# Nanobody substitutions against a SprT family metalloprotease

The surface covered by this nanobody centered on a short strand, Gln143 to Gln145, of a SprT family zinc-dependent metalloprotease from Pseudomonadaceae. Around it lay the target's helical Arg134 and loops carrying Arg142, Arg147, Asp151 and Leu152. Every structure and binding outcome described here was computed, not measured.

Target sequence: MDRILARLEGCYQLAEQHFSRHFPRPDIELDLRGQRAGVAYLNQNLLRFNGQLYRDNADDFLLQTVPHEVAHLIAHQVYGARIRPHGREWQAVMTQLFQLPANRCHNYAVAKRRSTRYLYRCACPDHMHFTPQRHAWVRKGRQYQCRRCGDLLHFTGQQQALVV

Starting nanobody: QVQLQESGGGLVQPGGSLRLSCAASGFTVIRYRMSWVRQAPGEGREWVSDITAFEGTTYYADSVKGRFTIARDNVKNTLYLLMDSLKSDDTAVYYCARTDYDEDGNYYFAYWGQGTQVTVSS

In silico complex, binder last:
Amino acid sequence: MDRILARLEGCYQLAEQHFSRHFPRPDIELDLRGQRAGVAYLNQNLLRFNGQLYRDNADDFLLQTVPHEVAHLIAHQVYGARIRPHGREWQAVMTQLFQLPANRCHNYAVAKRRSTRYLYRCACPDHMHFTPQRHAWVRKGRQYQCRRCGDLLHFTGQQQALVV
Amino acid sequence: QVQLQESGGGLVQPGGSLRLSCAASGFTVIRYRMSWVRQAPGEGREWVSDITAFEGTTYYADSVKGRFTIARDNVKNTLYLLMDSLKSDDTAVYYCARTDYDEDGNYYFAYWGQGTQVTVSS
């Protein structure tokens, strides 16, 4: 935790210098599980990191994963919520402020797992792939919004089994 | 407790104007992305407009761009939709919604109002 907080503080100091403004520091949790290294919760100013992937890959996690998630928070606070998560705004924060590659994915070694994805669409050409948990929220009445066009996402009735 | 209450709907002639209001309680509107969504008779819900947290960047569906304006009053904690040049196909129930993110950063409509009816008829 302390090394993550130190890396995070360095990222925020670079952002505050670059934008000449204060950015509130997020809450940090190490409770994320599965294959994702981190998730940014933009409305809650919260970062969740995968503690196991951090312990297994500490130096690279501090170098790249921590700034990756911080860049989502900074881009949201500077450019607003309608931006693409890994779009040019996020890429600019990664490359120009943090001087890091703007790679959308960072692969750590994990055990293979079977998982289901549920296909959702709006007017955009690409389908969105929902996890079982997100699909269950939709069945309980939650309605998701496409980040590209703003419209509501609808279940297509199709699902895929993936080996990840 | 989060609550949203829409008002200002009614009957209007084509080419007319209306201002919809959404009074929010239980949270501060400037801290959240806020949306207008509409539902025409027999149709699914259709996104209309967003205003982002803090900076207040605005976005519009192509069907309303140039005719509708989303705004907020942070003192009154109220969201607005200013509708000009109304057409018959703007007839719908208009909902105010607060947008949140899930753990993967996907947007969803976390809270909804009960809606206000807009009818555009000659």
């Amino acid at each position: 935790m302390d090394r993550i907080l130190a890396r995070l503080e360095g990222c925020y100091q670079l952002a505050e210098q670059h934008f000449s403004r204060h950015f509130p520091r997020p809450d940090i949790e190490l409770d994320l599980r599965g294959q994702r290294a981190g998730v940014a919760y933009l409305n809650q100013n919260l970062l969740r990191f995968n503690g196991q992937l951090y312990r297994d890959n500490a130096d690279d996690f501090l170098l790249q994963t921590v700034p990756h998630e911080v860049a989502h928070l900074i881009a949201h606070q500077v450019y607003g919520a309608r931006i693409r998560p890994h779009g040019r705004e996020w890429q600019a924060v990664m490359t120009q402020l943090f001087q890091l590659p703007a790679n959308r994915c960072h692969n750590y070694a994990v055990a293979k797992r079977r998982s289901t994805r549920y296909l959702y669409r709006c007017a955009c050409p690409d389908h969105m792939h929902f996890t079982p948990q997100r699909h269950a929220w939709v069945r309980k009445g939650r309605q998701y919004q496409c980040r590209r066009c703003g419209d509501l996402l609808h279940f297509t009735g199709q699902q895929q089994a993936l080996v990840v | 407790q989060v609550q949203l209450q829409e008002s200002g709907g009614g009957l209007v002639q084509p080419g007319g104007s209306l201002r919809l209001s959404c009074a929010a309680s239980g949270f501060t509107v400037i801290r959240y992305r806020m949306s207008w969504v509409r539902q025409a008779p027999g149709e699914g819900r259709e996104w209309v407009s967003d205003i982002t947290a803090f900076e207040g960047t605005t976005y519009y569906a192509d069907s309303v761009k140039g005719r509708f304006t989303i705004a907020r009053d942070n003192v009154k904690n109220t969201l607005y939709l200013l509708m000009d040049s109304l057409k018959s196909d703007d007839t719908a129930v208009y909902y105010c919604a607060r947008t949140d993110y899930d753990e993967d950063g996907n947007y969803y409509f976390a809270y909804w109002g009960q809606g206000t009816q807009v009818t555009v008829s000659s």

Each candidate was made by substituting nanobody residues in the parent sequence, the best design up to that point.

## 1. Tyr101Lys and Asn106Trp

In CDR3, the nanobody's third binding loop, Tyr101 had rested against target Leu42 and Asn43, and Asn106 against target Tyr144. The pair was computed to be strongly favorable and entered the parent sequence.

The nanobody shifted its position. Lys101 found no lasting partner, while Trp106 spread across target Met128, Phe130, Arg134, Tyr144, Arg147 and Leu153. Covering this largely nonpolar patch probably helped, although neither substitution was tested alone.

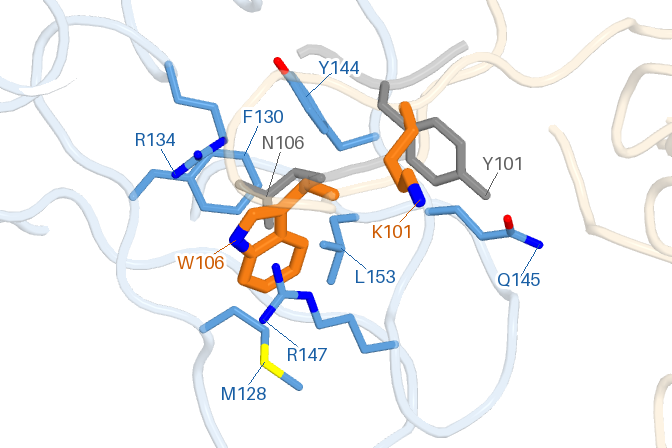
Asn106Trp and Tyr101Lys, with old side chains gray, new ones orange, and target residues including Met128, Phe130 and Tyr144 blue. These views use one predicted model apiece and draw its polar contacts as dashes; the text follows the consensus of the predictions, so the two can differ.

## 2. Asp102Gln and Gly105Trp

Asp102 in CDR3 had formed a salt bridge with target Arg134 and a hydrogen bond with target Tyr144; Gly105 had only grazed target Arg147. These substitutions were predicted to destabilize the complex greatly.

No reliable binding arrangement emerged. Losing the negative charge or crowding the loop with tryptophan could each have been responsible.

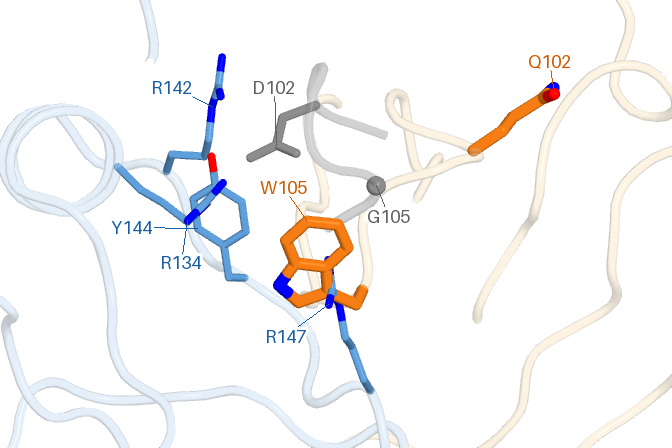
Gly105Trp and Asp102Gln overlaid on the parent's pose, with target Arg134, Tyr144 and Arg147.

## 3. Asp102Gly and Tyr108Lys

The same aspartate was replaced along with CDR3's Tyr108, which had lain against target Arg142 and Tyr144. The computed result was highly unfavorable.

The nanobody could not be placed with confidence. Glycine removed the charge that paired with target Arg134, and lysine may have been repelled by target Arg142.

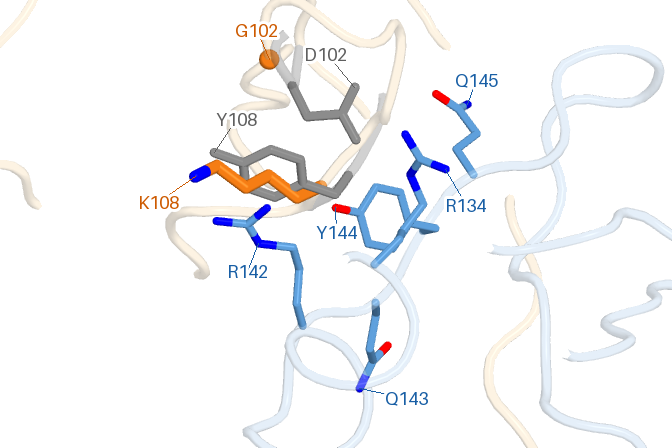
Tyr108Lys and Asp102Gly overlaid on the parent's pose, with target Arg134, Arg142 and Tyr144.

## 4. Trp106Leu

Trp106 had covered the target patch around Met128 and Phe130, reaching Arg147 and Leu153. Leucine was predicted to stabilize the complex and was carried forward.

Leu106 kept target Met128, Phe130, Arg134 and Tyr144. Nanobody Asp102 now also packed against target Tyr144, and nanobody Arg33 gained a salt bridge to target Asp27. Nanobody Asp104 traded its bonds to target Arg134 and Arg147 for a backbone hydrogen bond with target Leu30. The smaller hydrophobic side chain may have let the loop settle more comfortably.

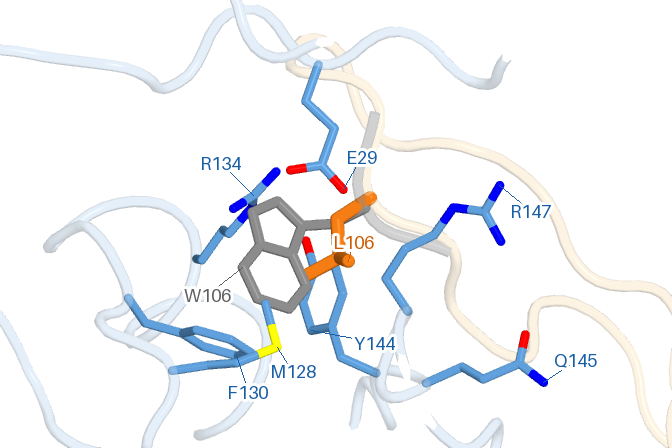
Trp106Leu, with the earlier nanobody overlaid on the new pose beside target Met128, Phe130, Arg134 and Tyr144.

## 5. Arg33Asn and Leu106Ser

Arg33 in CDR1 had paired with target Asp27, while Leu106 had occupied the nonpolar patch. Replacing both was computed to be very unfavorable.

Asn33 made no persistent contact. Ser106 hydrogen-bonded to target Arg134 and still touched target Tyr144, but no longer reached the target's Met128 or Phe130. The new polar bond apparently could not repay the lost packing, the lost salt bridge, or both.

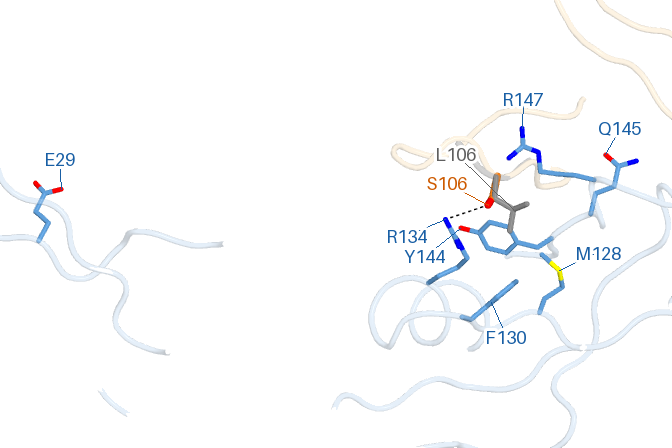
Leu106Ser beside target Met128, Phe130, Arg134 and Tyr144.

## 6. Phe109Met

Phe109 in CDR3 had shared a backbone hydrogen bond with target Gln143 and packed against the target's Gln143, Gln145 and Leu152. Methionine was predicted to destabilize the complex.

The backbone bond survived, but packing on target Gln143 was lost. The nanobody moved, its Val37 and Trp47 replacing its Arg45 against target Leu152. A flexible chain probably fitted this spot less well than a flat ring.

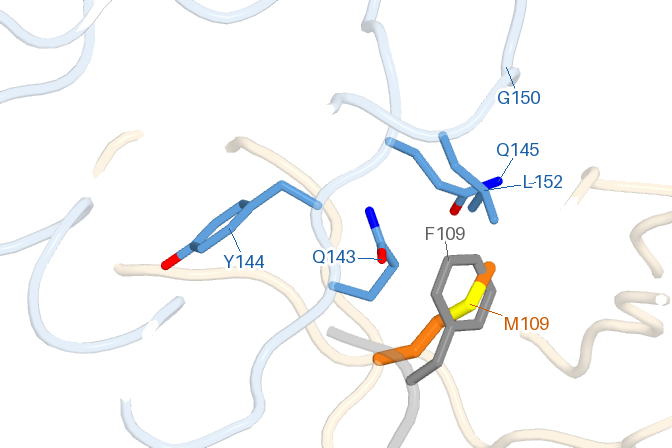
Phe109Met beside target Gln143, Gln145 and Leu152.

## 7. Tyr108Val

Tyr108 had leaned on target Arg142 and Tyr144. On its own, valine was computed to be strongly unfavorable.

Val108 touched the same partners, so its contacts alone did not explain the size of the penalty, though nanobody Leu106 lost target Phe130. An aromatic ring offers a broad face to arginine and tyrosine side chains, which a short, branched residue probably could not match.

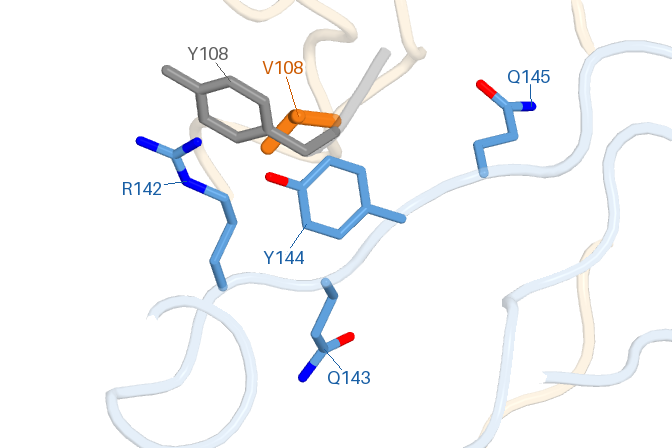
Tyr108Val beside target Arg142 and Tyr144.

## 8. Glu103Asp and Tyr108Ile

Glu103 in CDR3 had hydrogen-bonded to target Gln133, and Tyr108 had contacted target Arg142 and Tyr144. The prediction was that this pair would severely destabilize the complex.

The modelled placement was too uncertain to interpret. Loss of the ring was a plausible cause, given candidate 7, but the shorter acid at position 103 could have contributed.

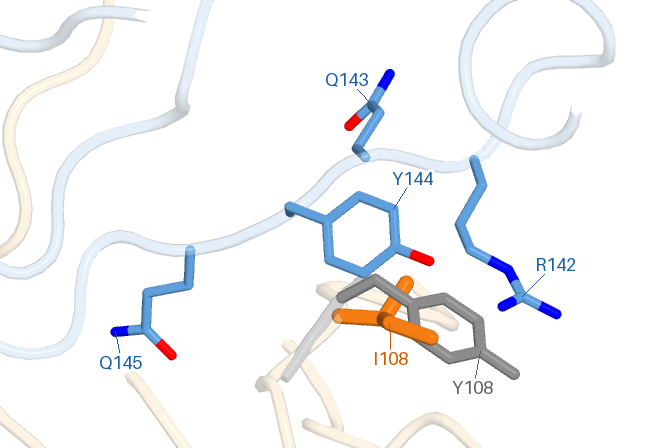
Tyr108Ile with target residues Arg142 through Gln145.

## 9. Phe109Leu

Phe109 had spanned target Gln143, Gln145 and Leu152. Leucine in its place was computed to be unfavorable.

Leu109 retained the backbone bond to target Gln143 but packed only against target Gln145. Framework Trp47 also lost its backbone hydrogen bond to target Asp151. As with methionine, hydrophobicity without the ring's shape seemed insufficient.

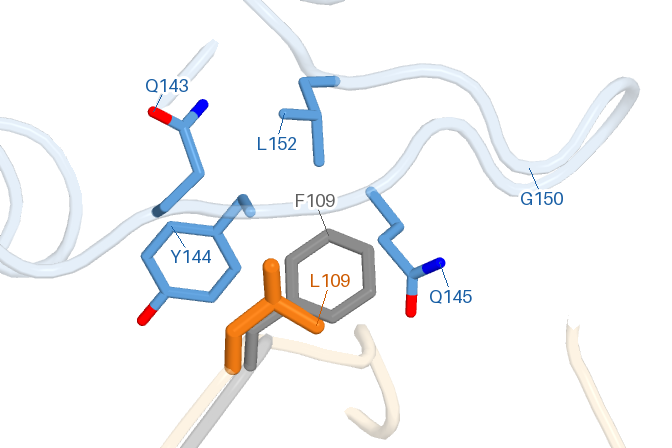
Phe109Leu beside target Gln143, Gln145 and Leu152.

## 10. Asp102Trp

Asp102 had linked target Arg134 and Tyr144 through a salt bridge, a hydrogen bond and packing. Tryptophan was predicted to destabilize the complex substantially.

No dependable pose was found. This single substitution showed that position 102 was sensitive in itself, although it could not separate lost charge from added bulk.

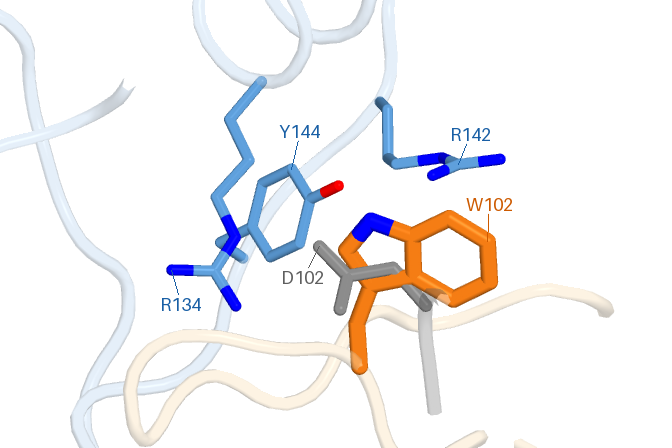
Asp102Trp overlaid on the parent's pose, with target Arg134, Arg142 and Tyr144.

## 11. Ser35His and Thr99Val

Ser35 in CDR1 and Thr99 in CDR3 had each made only glancing contact with target Gln145. Together, the substitutions were computed to be highly unfavorable.

His35 packed against target Gln145 and hydrogen-bonded to it, while nanobody Asp50 lost its own bond to that residue. Val99 still scarcely reached it. Histidine may have crowded the glutamine, but the contacts gave no clear explanation.

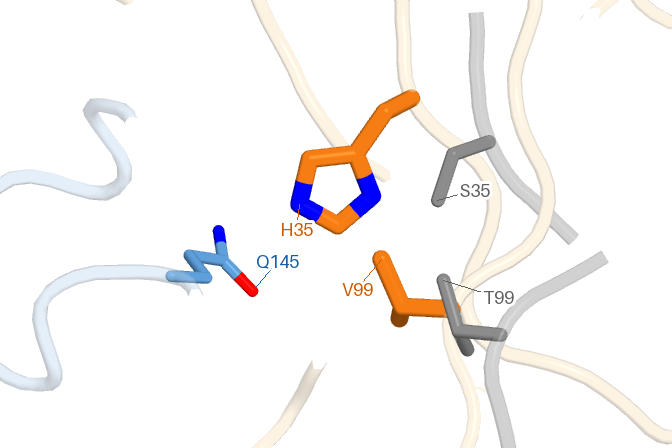
Ser35His and Thr99Val around target Gln145.

## 12. Asp102Tyr and Phe109Leu

Asp102 had engaged target Arg134 and Tyr144, and Phe109 had lain across the target's strand and Leu152. This candidate was predicted to destabilize the complex greatly.

Its binding geometry remained unresolved. Phe109Leu alone had been less damaging, which implicated the change at 102. Every replacement of that aspartate, small or large, had accompanied an uncertain pose, suggesting that its carboxylate mattered.

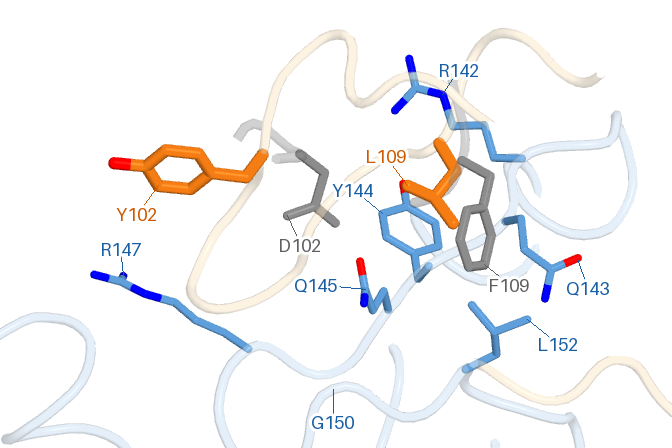
Phe109Leu and Asp102Tyr with target Gln143, Tyr144, Gln145 and Leu152.

## 13. Asp50Gly and Thr99Leu

Asp50 in CDR2 had hydrogen-bonded to target Gln145, which Thr99 had merely brushed. The combination was computed to be favorable, and both substitutions joined the parent sequence.

Gly50 had no stable target contact, but Leu99 packed against target Gln145 and nanobody Arg33 now hydrogen-bonded to it. Nanobody Phe109 added contact with target Tyr144. The glutamine thus gained packing while keeping a polar partner, a plausible benefit that could not be assigned to either substitution alone.

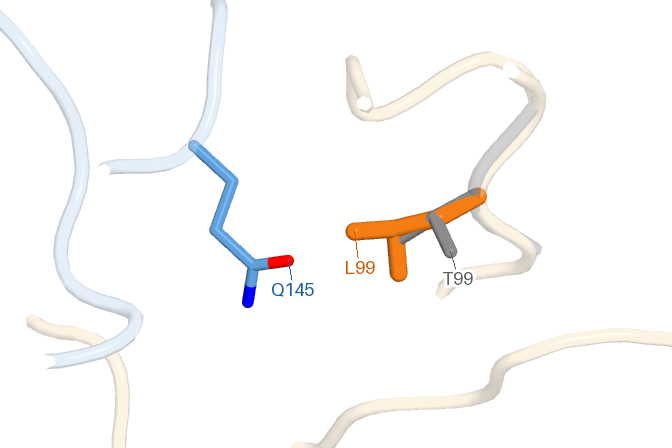
Thr99Leu beside target Gln145.

## 14. Leu106Val and Tyr107Ala

Leu106 had touched target Met128, Phe130, Arg134, Tyr144 and Arg147, while its CDR3 neighbor Tyr107 had paired backbone to backbone with target Gln145. The two smaller residues were predicted to destabilize the complex.

Ala107 preserved the backbone bond. Val106 lost the target's Met128, Phe130 and Arg147 and met its acidic Glu29 and Asp31 instead. Poorer nonpolar coverage was a likely cost, though removing the tyrosine ring may also have counted.

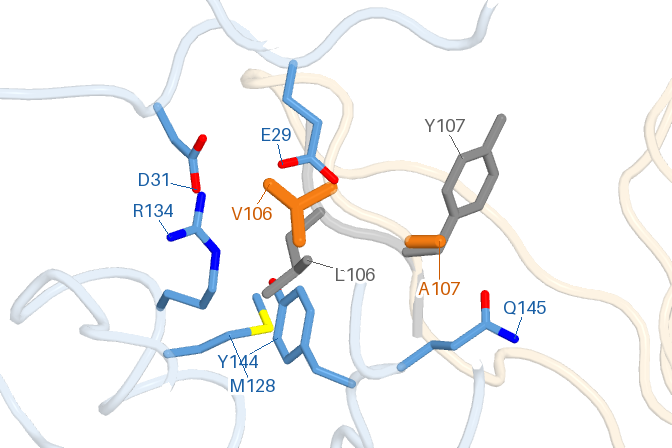
Leu106Val and Tyr107Ala, with the earlier nanobody overlaid on the new pose near target Glu29, Asp31, Met128 and Tyr144.

## 15. Tyr107Trp and Tyr108Val

Tyr107 had bonded to the backbone of target Gln145, and Tyr108 had rested on target Arg142 and Tyr144. The computed effect was unfavorable.

Both new residues kept those contacts, and nanobody Glu103 gained a salt bridge to target Arg142. The missing ring at 108 was again the likely liability. The penalty was milder than in candidate 7, but both position 107 and the parent sequence differed.

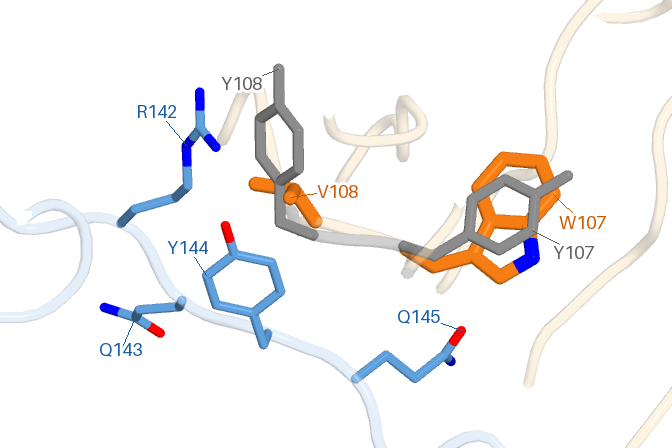
Tyr108Val and Tyr107Trp along target Arg142 through Gln145.

## 16. Tyr108Asp

Tyr108 had packed against target Arg142 and Tyr144 in this parent sequence too. Aspartate was predicted to destabilize the complex by a wide margin.

Asp108 touched only target Tyr144 and formed no salt bridge with target Arg142. This position appeared to need aromatic surface more than a complementary charge.

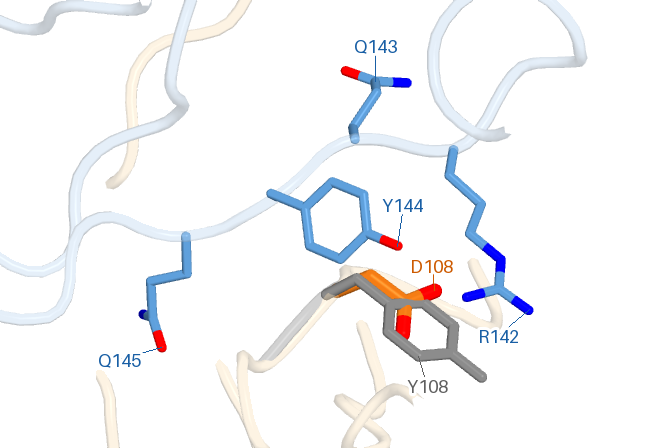
Tyr108Asp beside target Arg142 and Tyr144.

## What the target wanted from a binder

Candidate 13 was the best design overall, computed to be far more favorable than the start, with a confidently predicted interface. It carried Asp50Gly, Thr99Leu, Tyr101Lys and Asn106Leu.

Final nanobody: QVQLQESGGGLVQPGGSLRLSCAASGFTVIRYRMSWVRQAPGEGREWVSGITAFEGTTYYADSVKGRFTIARDNVKNTLYLLMDSLKSDDTAVYYCARLDKDEDGLYYFAYWGQGTQVTVSS

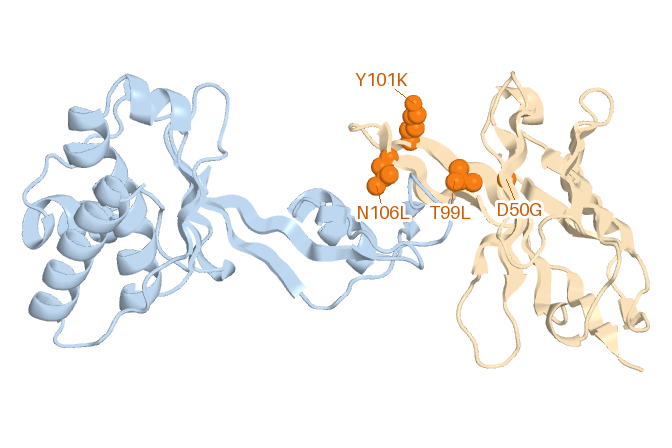
The final complex, with the target pale blue, the nanobody pale orange, and side chains differing from the start as orange spheres.

The predictions favored an interface carried by CDR3, with nanobody positions 107 and 109 pairing through their backbones with target Gln145 and Gln143. Around that pairing, they preferred aspartate at 102 for target Arg134 and Tyr144, leucine at 106 for target Met128 and Phe130, tyrosine at 108 against target Arg142 and Tyr144, and phenylalanine at 109 across the target's strand and Leu152. Leucine at 99, tested only with glycine at 50, added packing on target Gln145, while framework Arg45 and Trp47 covered the target loop from Gly150 to Leu152.

The predictions disfavored replacing nanobody Asp102 or removing the rings at 108 and 109. Serine or valine at 106 and histidine at 35 also appeared in unfavorable candidates, though only alongside other substitutions. An extra hydrogen bond or salt bridge generally did not make up for lost, well-fitted packing in the modelled complex.